Designing a nanobody against Erythrobacter MASP

The target is MASP, a protein from Erythrobacter; the sequence used here may represent one domain of it.

Target sequence: MKTFMIATGLALASLAAPQVAFAQDQQGSAGIIVSGEFQKNWDRGNQLEAEGLSDLQKAQRDLVKHSAAVVNAQDLRDTSLSRAENAQAAFQSLAARPFVGDAEEARDWAKQAERLSSDWEKFSERSEKGARDLEKAQDRQNDAQDAVQKAEAKIEEGRALKAEAERASRRQARI

Its binding site is a helical surface where aliphatic side chains lie among glutamines and charged residues. The binder is a nanobody of 113 residues, numbered sequentially along the chain.

Starting design: QVQLQESGGGLVQPGGSLRLSCAASGTIASIDFVGWYRQAPGKERELVASIGNTIYGAYAESVEGRFTISRDNVKNTLYLQMNSLKPEDTAMYYCRDLNATSWGQGTQVTVSS

Here is the predicted structure of the unmutated complex.
Amino acid sequence: MKTFMIATGLALASLAAPQVAFAQDQQGSAGIIVSGEFQKNWDRGNQLEAEGLSDLQKAQRDLVKHSAAVVNAQDLRDTSLSRAENAQAAFQSLAARPFVGDAEEARDWAKQAERLSSDWEKFSERSEKGARDLEKAQDRQNDAQDAVQKAEAKIEEGRALKAEAERASRRQARI
Amino acid sequence: QVQLQESGGGLVQPGGSLRLSCAASGTIASIDFVGWYRQAPGKERELVASIGNTIYGAYAESVEGRFTISRDNVKNTLYLQMNSLKPEDTAMYYCRDLNATSWGQGTQVTVSS
């Protein structure tokens, strides 16, 4: 499996007892207690963060894959175009000269013309395939980039929800 | 168009470290995704690390845990910190906007046993 890995640290949550306990440890900051009425929001934030981290890992794998496909398609298009242009020029140079010779020489001329025109067609088709492959790969790379950005926003939203719940719980505990 | 120029390559022993730099002619923050590619002799180019506008880098499996990509939008520079280098890391290294169509000259990294 080809995988880009993100380095993530995960603090494991301790299970919270019902609202009668004041020293419960959640996956928040050290020493911070999230009260029961804020627990639901904290849990939603934690779930969102975990989903975002999973989404990010998948999107990053896709990004690597499609970035490689973009490079490969660019190389196919450009090298095939160069070869097609060379074959075209060679064919046109051959065709521009009046043929002068015997029947054997005419047959050899025709074989060379056929080979050059065949190469010109073959590499033109490969270049067009490379261009189509490039467009598809660029679209998929863009989709992977968008998926990375969406996953990162989800992670940040989850972290913000956890932090808000922790702050609200601290404010209430100070009554 | 932002032009990117690689530097910081060199010769290093196995297990050593290098830090590659990628200087931008324009504002690197305008590039949504930028990355480091490498090409070993006789092999295809591969993406080894990429980074968007956040701190989360993506890495090829072959370099995971050893390489760290970062961008400094104030200094207008992309970095690749390469630790625990192996002979198979020997390649020409390129930085590029993931959406670009051209390549710079690259910077050579050689890890000799």

All structures and binding effects described here are computed, not measured. Initially, the binder's CDR1 and CDR3 meet target L63 and nearby glutamines, CDR2 reaches target Q60 and E152, and the framework covers target V64, S67 and V71. Each step alters the best design so far, the incumbent, and is judged against it.

Step 1. According to the prediction, D32K in CDR1 makes the binder better at holding the target. Aspartate and lysine both only graze target Q149, so the contacts do not explain the gain. The charge reversal may suit the nearby target D146, although no salt bridge is seen. K32 is carried forward.

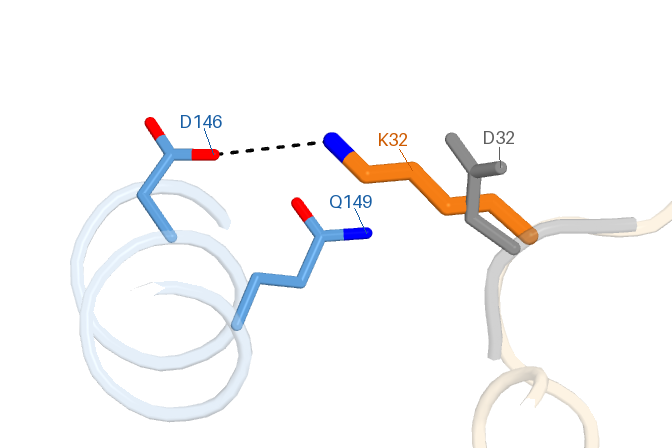
D32K near target D146 and Q149, with the old side chain gray, the new one orange and target residues blue. Only one of the repeated predictions is pictured each time, with dashes for its possible hydrogen bonds; some don't hold up in repeat predictions, and the text doesn't count them.

Step 2. Together, F33Y in CDR1 and R96H and T101N in CDR3 appear highly detrimental to predicted binding. The variant cannot be placed reliably. In the incumbent, F33 nestles among target L63, Q145, V148 and Q149, whereas R96 and T101 only brush the surface around target Q74. An added hydroxyl could crowd the snug ring, but no substitution can be singled out. All are discarded.

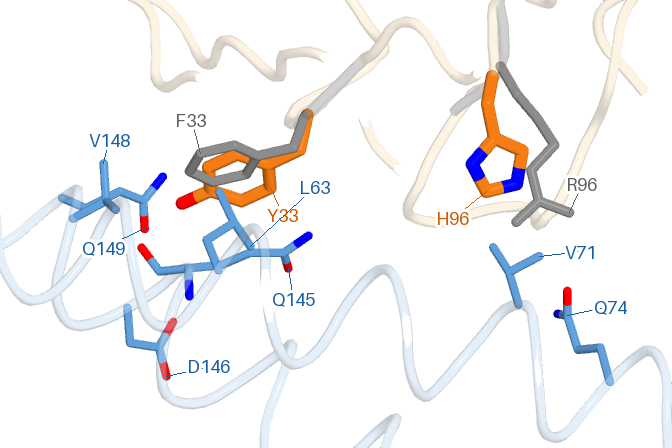
F33Y and R96H laid onto the incumbent's pose, near target L63, V71, Q74 and V148.

Step 3. The model says Y56L in CDR2 weakens the interface with the target. The tyrosine lies against target L56, E152 and I155 and hydrogen bonds to target E156 and R159. Leucine touches target L56 and E152 only lightly. It remains hydrophobic, but probably misses both the ring's reach and its hydroxyl. Y56 stays.

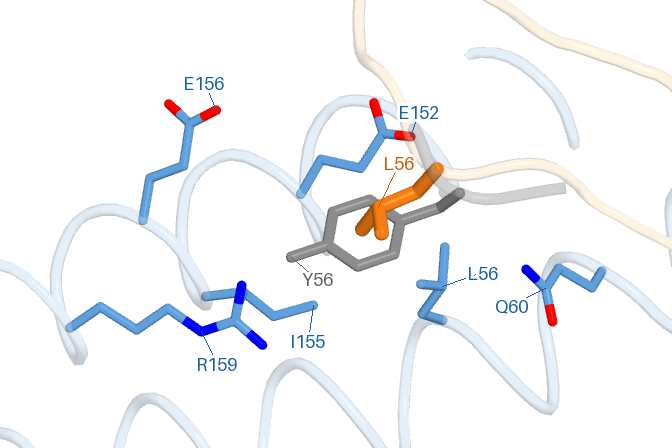
Y56L beside target L56, E152, I155, E156 and R159.

Step 4. By the prediction, Y56R makes the binder much worse at holding the target. No dependable binding geometry emerges. Arginine might seem suited to target E152 and E156, but it would also bring positive charge near target R159 and give up the aromatic ring. The incumbent stands.

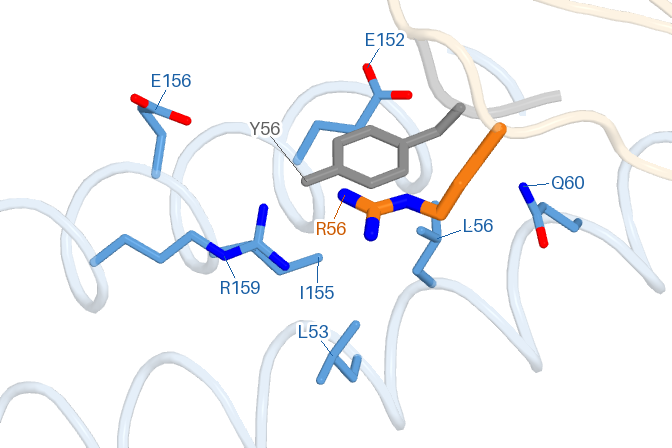
Y56R near target L56, E152, E156 and R159.

Step 5. Y59H in CDR2 appears detrimental to binding in the model. The tyrosine skims target V64, and histidine makes no persistent contact. So light a touch hardly explains the loss; the larger ring may also support the binder's own structure. Y59 is retained.

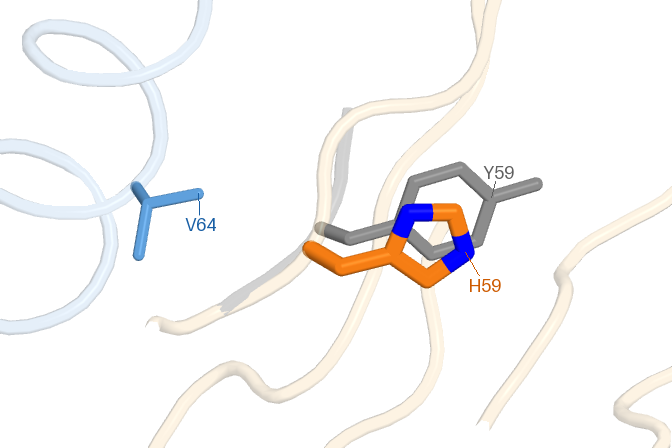
Y59H near target V64.

Step 6. The model says Y56D greatly weakens the interface. The variant's placement is uncertain. Aspartate could in principle pair with target R159, but it is short, offers little surface to target L56 and I155, and is likely repelled by the target's glutamates. It is rejected.

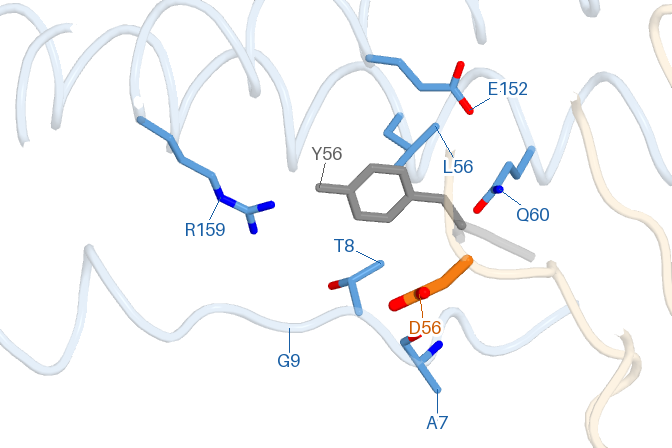
Y56D near target L56, Q60, E152 and R159.

Step 7. According to the prediction, G57A in CDR2 improves the binder's hold on the target. Both residues hydrogen bond through the backbone to target Q60, so no new contact at this position accounts for the gain. Alanine restricts backbone motion and may steady the loop in its bound shape. A57 joins K32 in the incumbent.

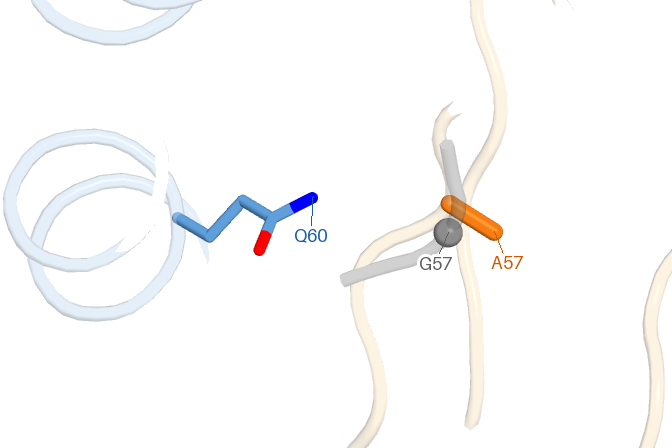
G57A beside target Q60.

Step 8. The combination of T54S and Y56R in CDR2 with T101H in CDR3 appears very harmful to modelled binding. The complex has no trustworthy arrangement. In the incumbent, T54 rests against target E152 and hydrogen bonds to it, while T101 is peripheral. Since Y56R alone caused a large loss in step 4, the result says little about its companions. None is kept.

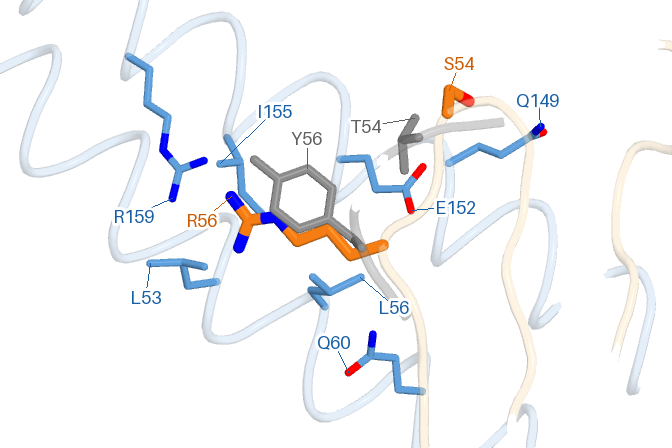
Y56R and T54S laid onto the incumbent's pose, near target L56, Q149, E152 and R159.

Step 9. The model says I55G in CDR2 severely weakens the interface. Neither residue keeps in touch with the target, so the cause is presumably indirect. Glycine may loosen the backbone between the binder's T54 and Y56, both of which engage target E152. I55 remains.

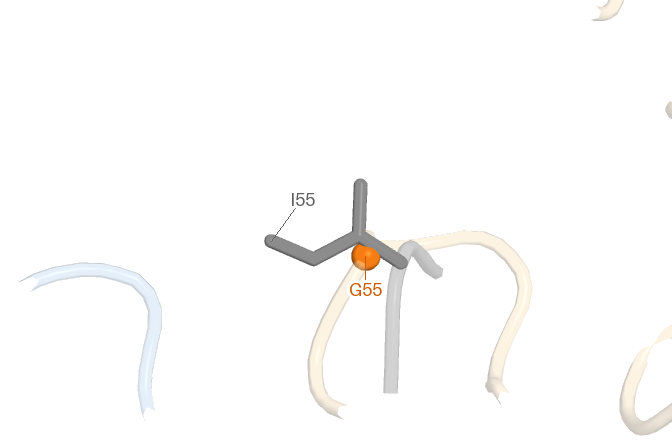
I55G, with no target residue close enough to be drawn.

Step 10. The prediction is that Y56K leaves the binder far less able to hold the target. Its position on the target is unresolved. Lysine, like arginine and aspartate, puts a charge where the ring lay against target L56. Those three fare worse than leucine, suggesting that this spot needs nonpolar surface, ideally with a neutral hydrogen-bonding tip. The incumbent is unchanged.

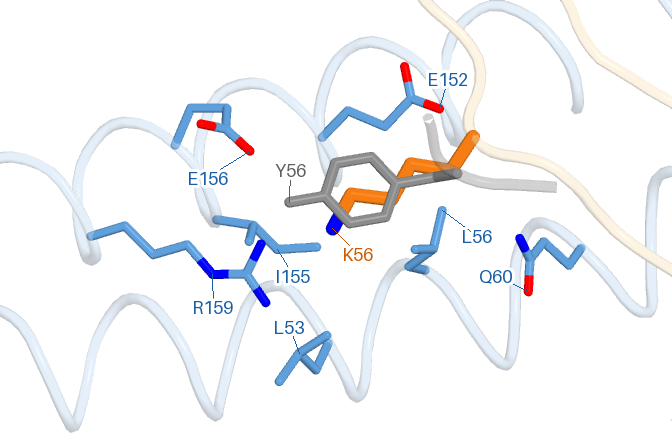
Y56K laid onto the incumbent's pose, near target L56, E152, E156 and R159.

Step 11. F33L in CDR1, Y59R in CDR2 and S102L in CDR3 jointly appear very detrimental to computed binding. The model cannot settle on a pose. Leucine may underfill the space F33 occupies by target L63 and V148, and arginine removes the ring near target V64; S102 had no lasting contact to lose. The effects cannot be separated, and the set is dropped.

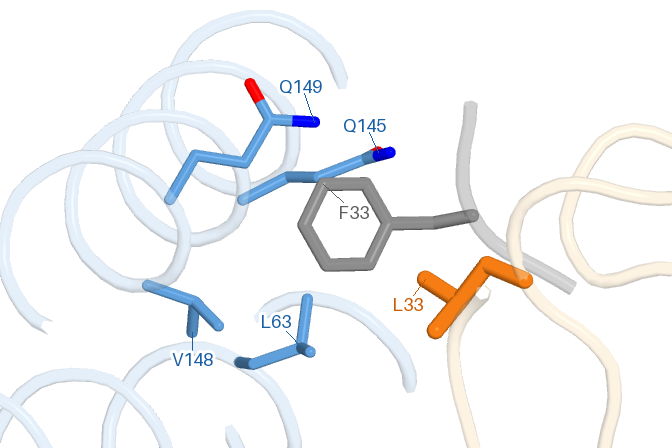
F33L among target L63, Q145, V148 and Q149.

Step 12. The model says L98V in CDR3 weakens the interface sharply. Leucine reaches target L63 while its backbone hydrogen bonds to target Q141. Valine merely leans on Q141, losing both interactions. Its shorter side chain probably cannot span the gap, and branching close to the main chain may disturb the backbone. L98 is kept.

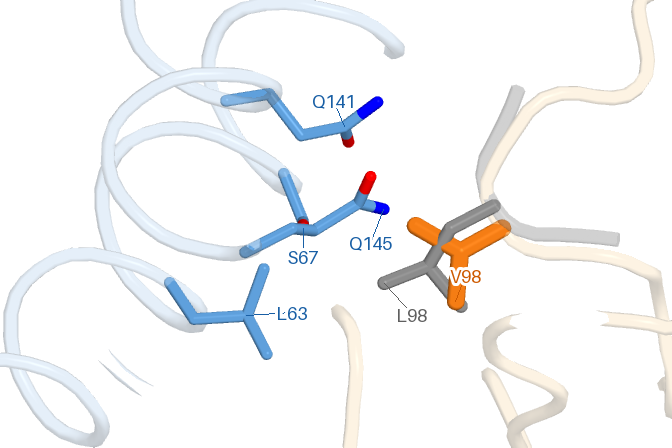
L98V near target L63, S67, Q141 and Q145.

Step 13. According to the prediction, S50Y, G52T and A58G, all in CDR2, make the binder much better at holding the target. Where serine only grazed target L63, tyrosine lies against both Q60 and L63. T52 hydrogen bonds to target E152, which glycine did not engage. G58 has less contact with target Q60 than alanine did, perhaps making room for the new ring.

Elsewhere, the binder's framework R45 gains a backbone hydrogen bond to target N72 and a salt bridge with target D75. The binder also gives up T54's packing against target E152 and the hydrogen bonds from Y56 to target R159 and N99 to target Q141. Credit belongs to the substitutions as a set, and all three are carried forward.

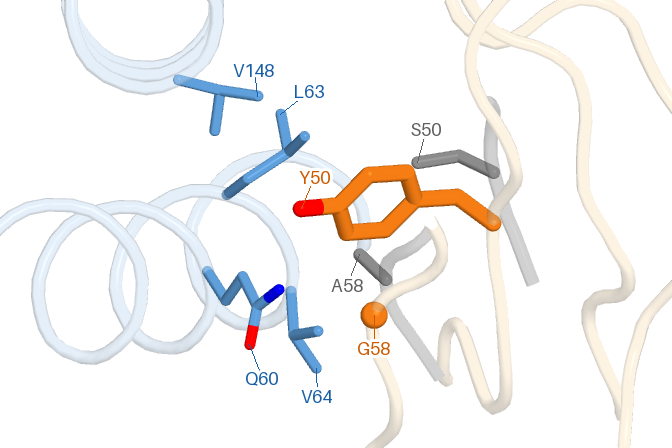
S50Y and A58G near target Q60, L63, V64 and V148.

Step 14. Reverting CDR2 residues with Y50S, A57G and G58A appears strongly detrimental to predicted binding. The pose shifts. S50 only brushes target L63, and G57 loses the backbone bond to target Q60, although A58 again rests on that glutamine. Binder Y56 regains its bond to target R159, while binder R45 loses its bond to target N72. T52 is still present, so it seems unable to sustain the advantage alone. The incumbent stands.

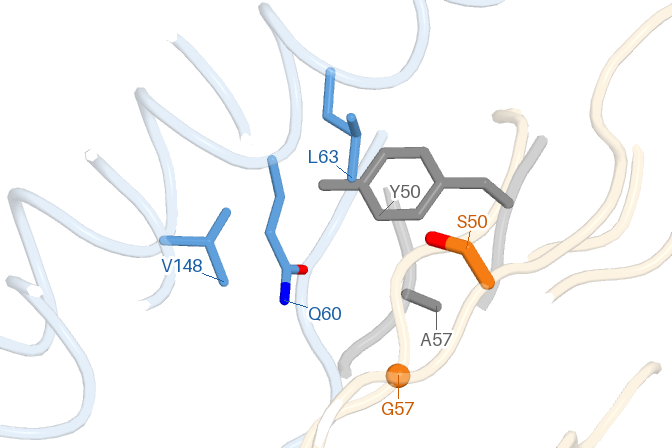
Y50S and A57G near target Q60, L63 and V148.

Step 15. The model says F33L in CDR1 with Y50R and T52V in CDR2 greatly weakens the interface. No reliable pose is found. The substitutions remove both rings that meet target L63, along with the threonine hydroxyl that bonds to target E152. Any of these losses could matter, and none is adopted.

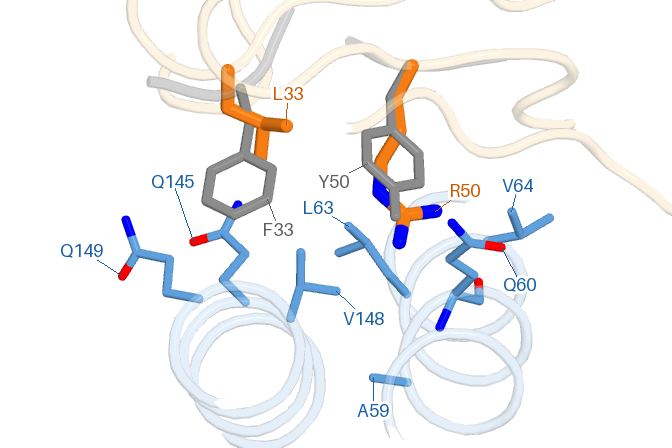
F33L and Y50R laid onto the incumbent's pose, near target Q60, L63, Q145 and V148.

Step 16. According to the prediction, Y59F makes the binder no better or worse at holding the target. Either ring skims target V64, and binder T52 now also packs against target E152. Set beside Y59H, this suggests that a six-membered aromatic ring matters here and the hydroxyl is dispensable. The incumbent keeps Y59.

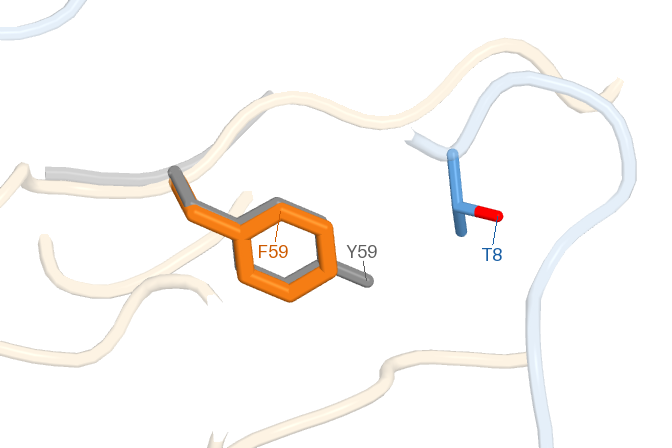
Y59F, with target T8 drawn nearby.

The best design is that of step 13, carrying D32K, S50Y, G52T, G57A and A58G. It is predicted to bind far better than the start, and its interface is modelled with confidence.

Final design: QVQLQESGGGLVQPGGSLRLSCAASGTIASIKFVGWYRQAPGKERELVAYITNTIYAGYAESVEGRFTISRDNVKNTLYLQMNSLKPEDTAMYYCRDLNATSWGQGTQVTVSS

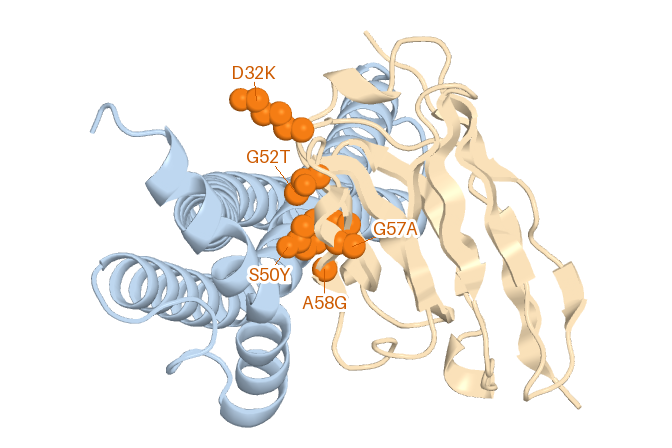
The final complex, with the target pale blue, the binder pale orange and side chains that differ from the start as orange spheres.

The predictions favor a binder that surrounds target L63 with large hydrophobic or aromatic side chains: F33, Y50 and L98, although only L98 was tested alone. They favor tyrosine at binder position 56, covering target L56 and bonding to target E156, and the hydroxyls of binder T52 and T54 facing target E152. In the framework, Y37, L47 and W103 cover target V64, S67 and V71, while R45 pairs with target D75. In CDR3, R96 and N99 hydrogen bond to target Q74 and Q145.

Binder positions with little side-chain contact also count: the model prefers lysine to aspartate at 32, alanine to glycine at 57, and tyrosine or phenylalanine at 59. It disfavors charge or leucine at 56, glycine at 55, histidine at 59 and valine at 98.